User: A lone tryptophan marks the binding site on this target, an XRE family transcriptional regulator from Peptoniphilus.

The target sequence is: MGRDARSAKNNIYYKARIEASGYNEKLKSRESAAEMLGVHASTLADYELGIVKCPQPDKVVLMADLYNAPELLNRYCTDECPIGCSCVAPMKVETLDRVTIKTLSAIKSLDEVKNELLDITSDGDVDDSEHERFIDVMDTLEQIVVAAGELRLWFKKNRGRR

The starting minibinder is: GSEEERERRRRMIRELKDAMRKIAKKYDLPPEQVEQFEKMLDKAANVEGDDGKFKFQDGDDDFYFPSVDEFLRLARIFLIILEIILSAQ

This is the structural model for those sequences.
């Protein structure tokens, strides 16, 4: 059973390296990439084959920088880090049109959230019937945070290409 | 809506496309993403719904706006902010 491409195809570190290899030839070779990261080639292979669960965070930061893959940090937090899995929302690199729509929707939603919060607290009480409204407000705020994060990812990806 | 409203909407969309093309040229933005942004504006131009209200469907998510005019006004603000952020680089 080899450490071949079948296992590595869906691995986030492998996919990030292969995508980056399209503009940096040295990243086509795992051995060359490992040298640039300051790790043994077998260590990088273990990351890419999923043998190492939750690699050290400093190594993930180095990979994100080398591969120009800022989204890798978010994927590490949501998929591998026990702390991040419980408190970090998934985000992805979106295209400009999708980032625009999500950002505009978030801006519109913020005014709605403000008005809803003022309405819920207008009599100084929050009863059981208003509890669901408050939960809906919190869900909307979560989506606003995700939209802002995805705008930041878009910006980082486009800055890195320059 | 009235012919005057439709013409005003078309002018707003031309202005937004021109603004995006200027930003894209100045900051070397990906041409395929600029094209997708312009297609998004064209979808807004073709809304004939009640009261001008419309939504964008994006995969499993829906994004609602009270009117096409409000969406286009927000898009103009977004482009101003986008250029400011890009110029700070």
């Amino acid at each position: 059973m080899g450490r071949d491409a079948r296992s590595a195809k869906n691995n986030i570190y492998y996919k990030a390296r292969i995508e980056a290899s399209g503009y940096n030839e040295k990243l086509k070779s795992r051995e060359s990439a490992a040298e640039m990261l300051g790790v043994h080639a077998s260590t990088l292979a273990d990351y890419e084959l999923g043998i190492v669960k939750c690699p050290q965070p400093d190594k993930v930061v180095l990979m994100a920088d080398l591969y120009n893959a800022p989204e890798l940090l978010n994927r590490y937090c949501t998929d591998e880090c026990p702390i991040g899995c419980s408190c970090v929302a998934p985000m992805k690199v979106e295209t400009l049109d999708r980032v625009t729509i999500k950002t505009l929707s978030a801006i519109k939603s913020l005014d709605e959230v403000k008005n809803e919060l003022l309405d819920i607290t207008s009599d100084g009480d929050v009863d059981d019937s208003e509890h669901e409204r408050f939960i809906d407000v919190m869900d909307t705020l979560e989506q606003i945070v995700v939209a802002a994060g995805e705008l930041r990812l878009w910006f980082k990806k486009n800055r890195g290409r320059r | 809506g009235s012919e005057e409203e439709r013409e005003r909407r078309r002018r707003m969309i031309r202005e937004l496309k021109d603004a995006m093309r200027k930003i894209a040229k100045k900051y070397d933005l990906p041409p395929e993403q600029v094209e997708q942004f312009e297609k998004m504006l064209d979808k807004a131009a073709n809304v004939e719904g009640d009261d001008g209200k419309f939504k964008f469907q994006d995969g499993d998510d829906d994004f609602y706006f009270p009117s096409v005019d409000e969406f286009l006004r927000l898009a103009r603000i977004f482009l101003i902010i986008l250029e400011i952020i890009l110029s700070a680089q």

How do they meet?

Model: All structures and outcomes here are computed by evaluating modelled interfaces, with nothing measured. The binder's helices and two strands cover a mostly hydrophobic target surface, formed by the helix carrying Leu96 through Lys108 and another carrying Leu151, Trp154 and Phe155. Each design is compared with the reference, meaning the best design so far.

User: Does L86F make this binder stickier to the target?

Model: Yes, it is predicted to be stickier, and it becomes the reference. In the binder's third helix, Leu86 touches only the target's Phe155, while Phe86 also reaches Trp154 and Arg159. The ring plausibly covers this aromatic patch better than leucine does.

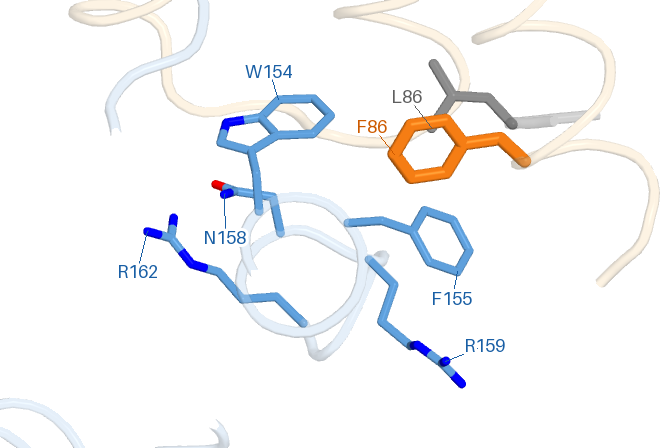
L86F is shown with the old side chain gray, the new one orange, and target residues, including Trp154, Phe155 and Arg159, blue. The close-ups each come from a single predicted structure, whose polar contacts are dashed; the discussion ignores those that don't recur across predictions.

User: Is the Q33E+I85M design a stronger binder?

Model: No, it is expected to bind about as well, so the reference stays. In the binder's second helix, Glu33 keeps glutamine's hydrogen bonds to the target's Trp154 and Leu96 backbone. Met85, in the third helix, touches target Leu151 as well as Phe155, without a net gain for the pair.

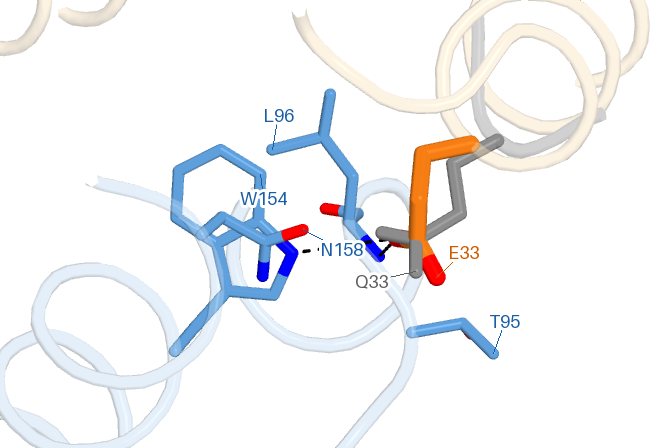
Q33E appears beside target Thr95, Leu96 and Trp154.

User: Does Q36R+I85M hold on to the target more tightly?

Model: Seemingly yes, going by the prediction, and both swaps carry forward. The binder's Gln36 only grazes target Asp97, whereas Arg36 forms a salt bridge with it. Binder Met85 again reaches target Leu151. Charge pairing may help, but neither swap is tested alone.

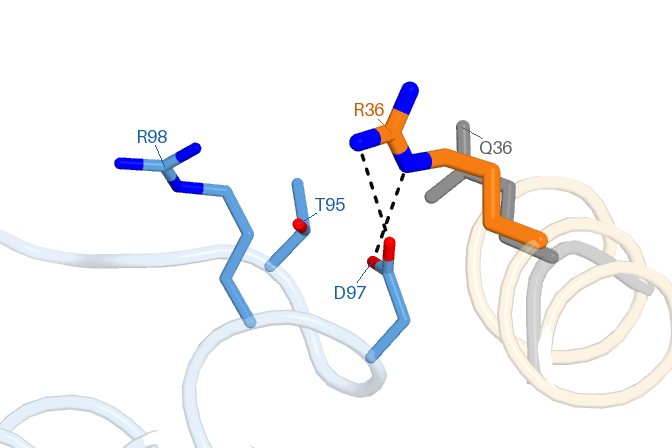
Q36R is drawn with target Thr95, Asp97 and Arg98.

User: What would you anticipate from M40W?

Model: A predicted decline, so the binder keeps Met40. From the second helix, methionine rests against target Asp97, Thr100 and Ile101. Tryptophan trades Asp97 for Leu104, and binder Leu82 loses target Trp154. The bulky ring may unsettle the fit.

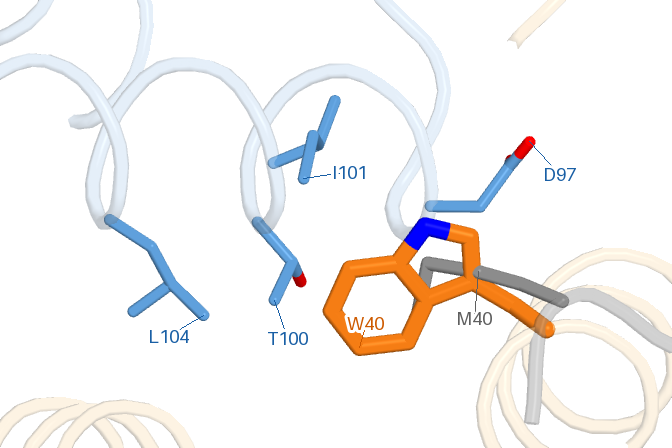
M40W is shown against target Asp97, Thr100, Ile101 and Leu104.

User: Is F56M+Y64S better, worse or the same as the reference?

Model: About the same in predicted binding, and neither swap is kept. On the binder's strands, Met56 still meets target Ile101, and Ser64 retains the hydrogen bond to target Lys108. That bond uses the binder's backbone, which may explain why tyrosine is dispensable.

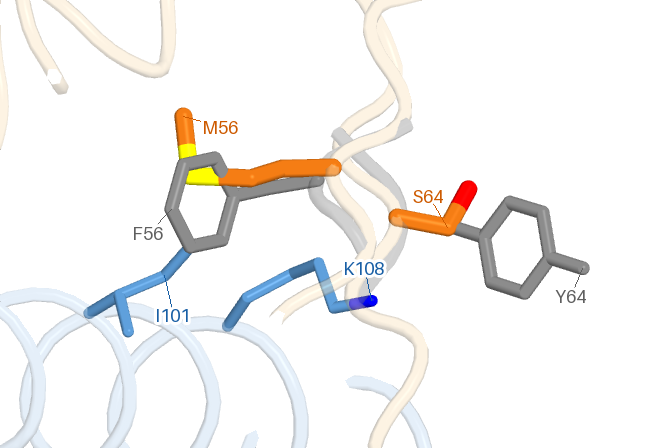
F56M+Y64S appears with target Ile101 and Lys108.

User: Does F78N make the binder stickier?

Model: No, it is modelled as far less sticky and is dropped. Phe78, in the binder's third helix, nestles among target Leu96, Thr100, Thr103 and Leu151. Asparagine hydrogen bonds to Thr100 and touches Leu104, but loses the others. A polar bond apparently cannot replace that broad hydrophobic packing.

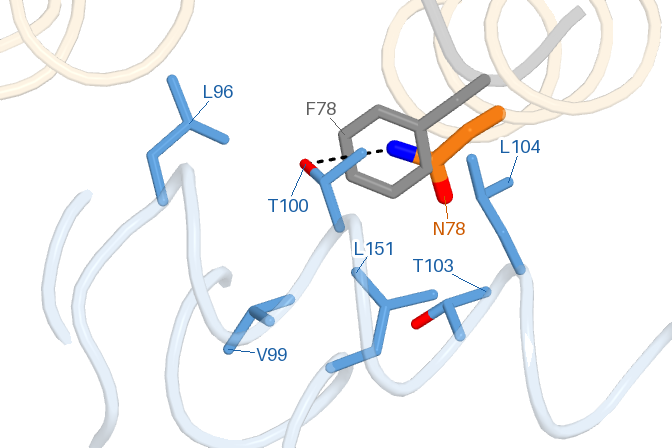
F78N is drawn among target Leu96, Thr100, Thr103, Leu104 and Leu151.

User: Is F86Y a stronger binder?

Model: No, its computed binding is similar, so the binder's Phe86 stays. Tyrosine keeps the contacts with target Trp154, Phe155 and Arg159 and adds a hydrogen bond to the Asn158 backbone. That bond may merely replace one with water.

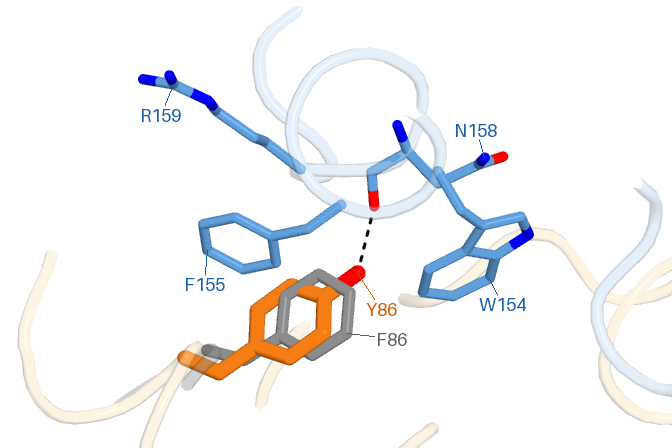
F86Y sits beside target Trp154, Phe155, Asn158 and Arg159.

User: Does Q33E+D58V grip more tightly?

Model: Seemingly yes, the modelled grip tightens, making this the reference. On the binder's first strand, Val58 gives up aspartate's salt bridge to target Arg98 but still lies against it and adds Ile101. Binder Glu33 preserves glutamine's hydrogen bonds, while Arg36 loses its salt bridge to target Asp97. Added nonpolar contact may outweigh those charge pairs, though valine's share is not isolated.

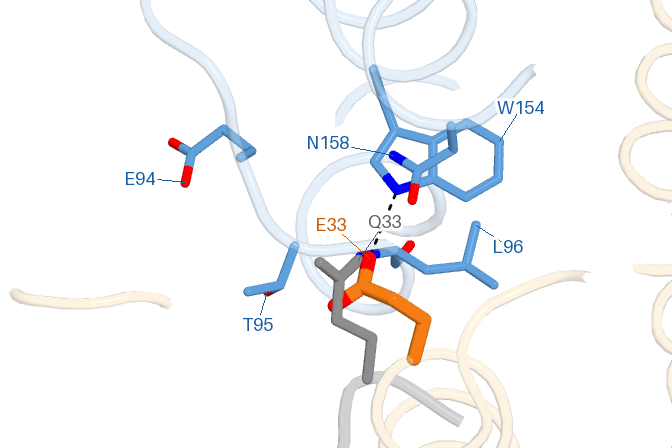
Q33E is shown near target Glu94, Thr95, Leu96 and Trp154.

User: What outcome would you expect from E33F+F65L?

Model: A large predicted decline, so both are discarded. Phenylalanine cannot make the side-chain hydrogen bonds of binder Glu33. On the second strand, leucine may cover target Leu104, Ser105 and Lys108 less well than Phe65 does. The design cannot be placed reliably on the target, so these explanations remain guesses.

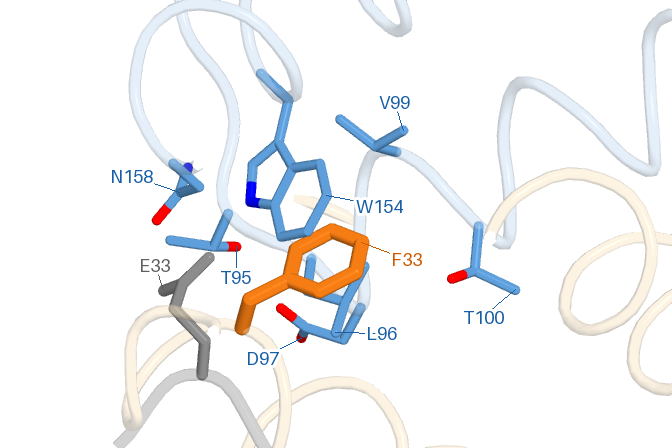
E33F, laid onto the earlier design's pose, appears with target Leu96, Thr100 and Trp154.

User: Is E33L+F71L better, worse or the same?

Model: Far worse in predicted binding, and the reference stands. The swaps remove the binder's hydrogen-bonding Glu33 and shrink Phe71, its third-helix contact with target Leu104. How this design docks is uncertain, and either loss could be responsible.

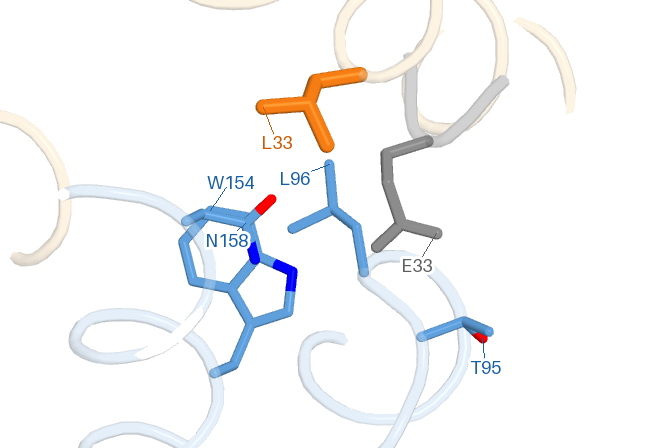
E33L is drawn with target Thr95, Leu96 and Trp154.

User: Does Y64R+L82Y make the binder stickier?

Model: No, it is predicted to be much less sticky and is set aside. Binder position 64 loses its backbone hydrogen bond to target Lys108. In the third helix, Leu82 only brushes the target, whereas Tyr82 presses on its Leu96 and hydrogen bonds to Thr100. Binder Phe78 loses contact with that leucine, suggesting crowding, though either swap could contribute.

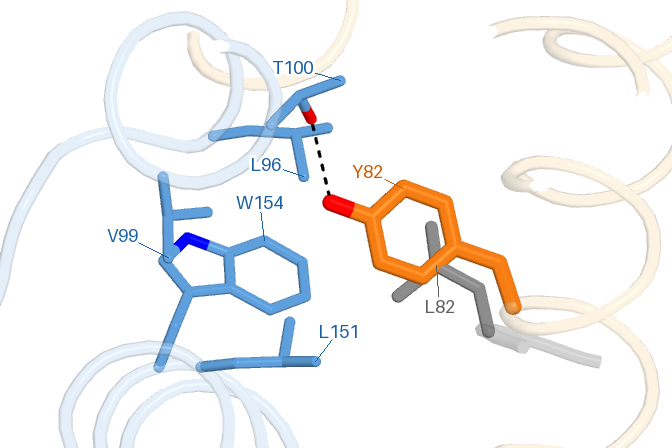
L82Y appears among target Leu96, Thr100, Leu151 and Trp154.

User: Is M40S+F63D a stronger binder?

Model: No, it is computed to be far weaker, and neither swap stays. Binder Ser40 loses methionine's packing against target Thr100 and Ile101. On the second strand, Asp63 loses phenylalanine's hold on target Ile101 and Lys102, and binder Val58 also loses its contacts. Together, the small polar replacements probably leave Ile101 poorly covered.

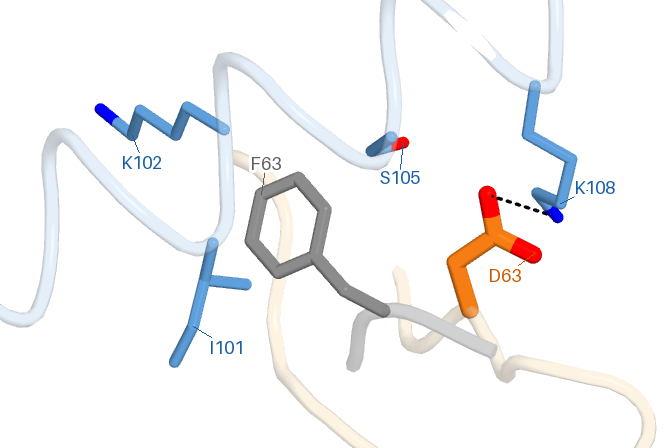
F63D is shown with target Ile101, Lys102, Ser105 and Lys108.

User: Does E33N+F86W hold on more tightly?

Model: Seemingly not; its predicted grip loosens greatly, so the reference remains. Binder Asn33 keeps glutamate's hydrogen bonds, while Trp86 retains target Phe155 and Arg159 but exchanges Trp154 for Arg162. These modest changes do not explain so large a drop.

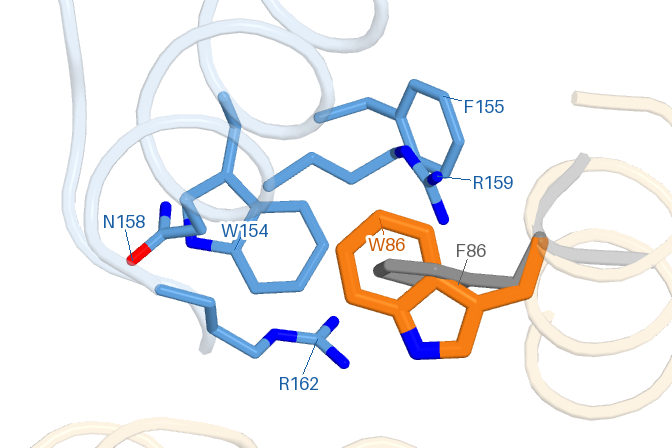
F86W is drawn beside target Trp154, Phe155, Arg159 and Arg162.

User: What would you anticipate for M40L+F56I?

Model: An improvement in predicted binding, and both swaps join the reference. Binder Leu40 keeps target Asp97 and Thr100 but leaves Ile101, which binder Ile56 touches as phenylalanine does. Nearby, target Arg98 gains a hydrogen bond with the binder's Val58 backbone and a salt bridge with its Asp61. The compact side chains may together let the strands settle closer.

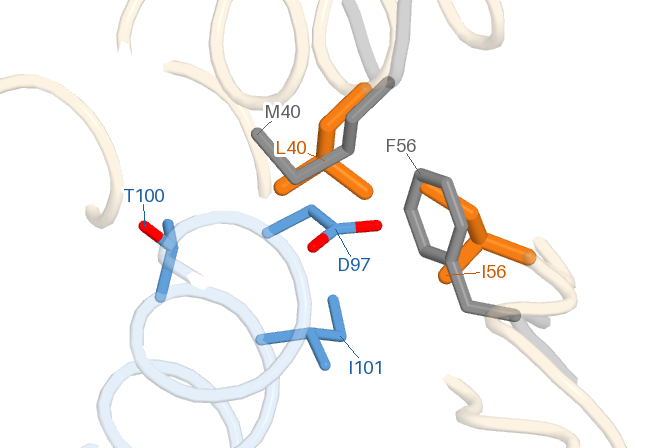
M40L+F56I appears against target Asp97, Thr100 and Ile101.

User: Is P30N+F78L better, worse or the same as the reference?

Model: Worse, the prediction says, so it is not kept. In a binder loop, Asn30 loses proline's contact with target Asn158. Binder Leu78 retains target Thr100 and Leu104 but misses Leu96, Val99, Thr103 and Leu151. Leucine may be too small here, although the loop swap could also matter.

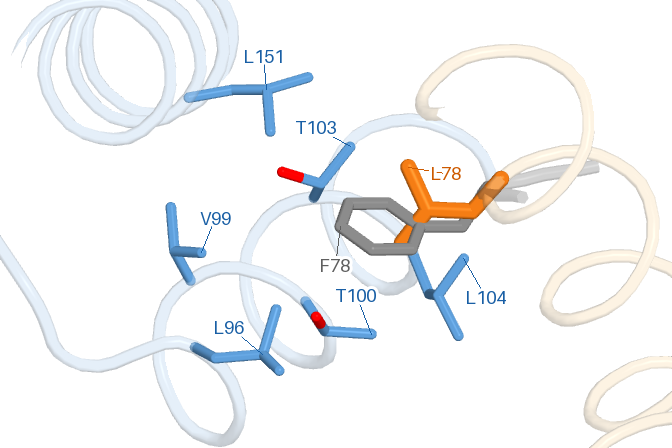
F78L is shown among target Leu96, Val99, Thr100, Thr103, Leu104 and Leu151.

User: Does F86G make the binder stickier?

Model: No, it is modelled as about equally sticky, leaving the reference unchanged. Glycine loses the ring's packing against target Trp154, Phe155 and Arg159, but its backbone hydrogen bonds to Arg159. Binder Tyr27 and Asp28 also gain backbone bonds with target Gly160. These may compensate, so the ring does not appear essential.

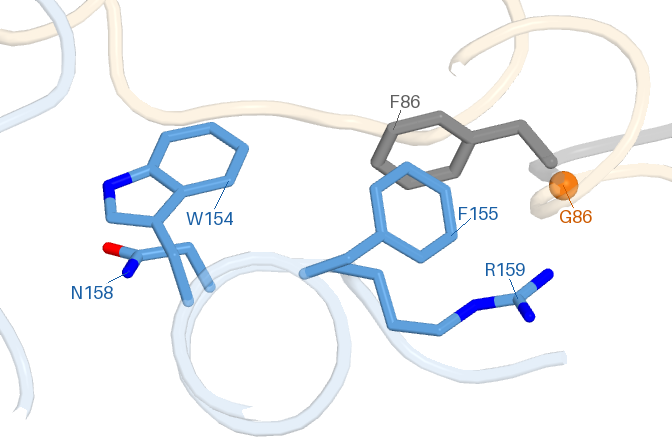
F86G is drawn with target Trp154, Phe155 and Arg159.

User: Which design is best overall?

Model: The one carrying Q33E+Q36R+M40L+F56I+D58V+I85M+F86 in place of Leu86, that last swap being L86F. It is predicted to bind far better than the start, with a confidently modelled interface.

Its sequence is: GSEEERERRRRMIRELKDAMRKIAKKYDLPPEEVERFEKLLDKAANVEGDDGKFKIQVGDDDFYFPSVDEFLRLARIFLIILEIMFSAQ

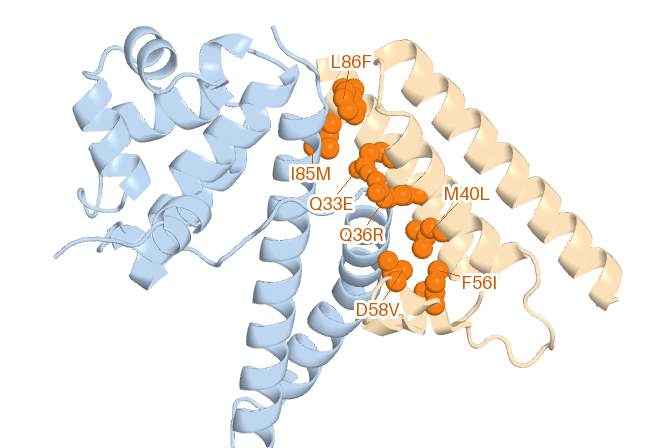
The final complex shows the target in pale blue and the binder in pale orange, with side chains that differ from the start as orange spheres.

User: What does this target want from a binder?

Model: The predictions favor well-fitted hydrophobic coverage. The clearest anchor is binder Phe78, whose ring spans both target helices. Binder Leu40 lies against target Thr100, while Ile56, Val58, Phe63, Phe65 and Phe71 cover the target's Ile101 and Leu104 patch.

Around that core, they favor glutamate or glutamine at binder position 33, hydrogen bonding to target Leu96 and Trp154, and backbone bonds from positions 58 and 64 to target Arg98 and Lys108. Binder Arg36 and Met85 help as a pair. At position 86, phenylalanine beats leucine, yet tyrosine and glycine do about as well as phenylalanine.

They disfavor asparagine at binder position 78 and tryptophan at 40. With less certainty, because the swaps come paired, they also argue against hydrophobic residues at 33, small polar ones at 40 and 63, leucine at 78 and tyrosine at 82. A new hydrogen bond is no assurance of better predicted binding, especially when it costs packing.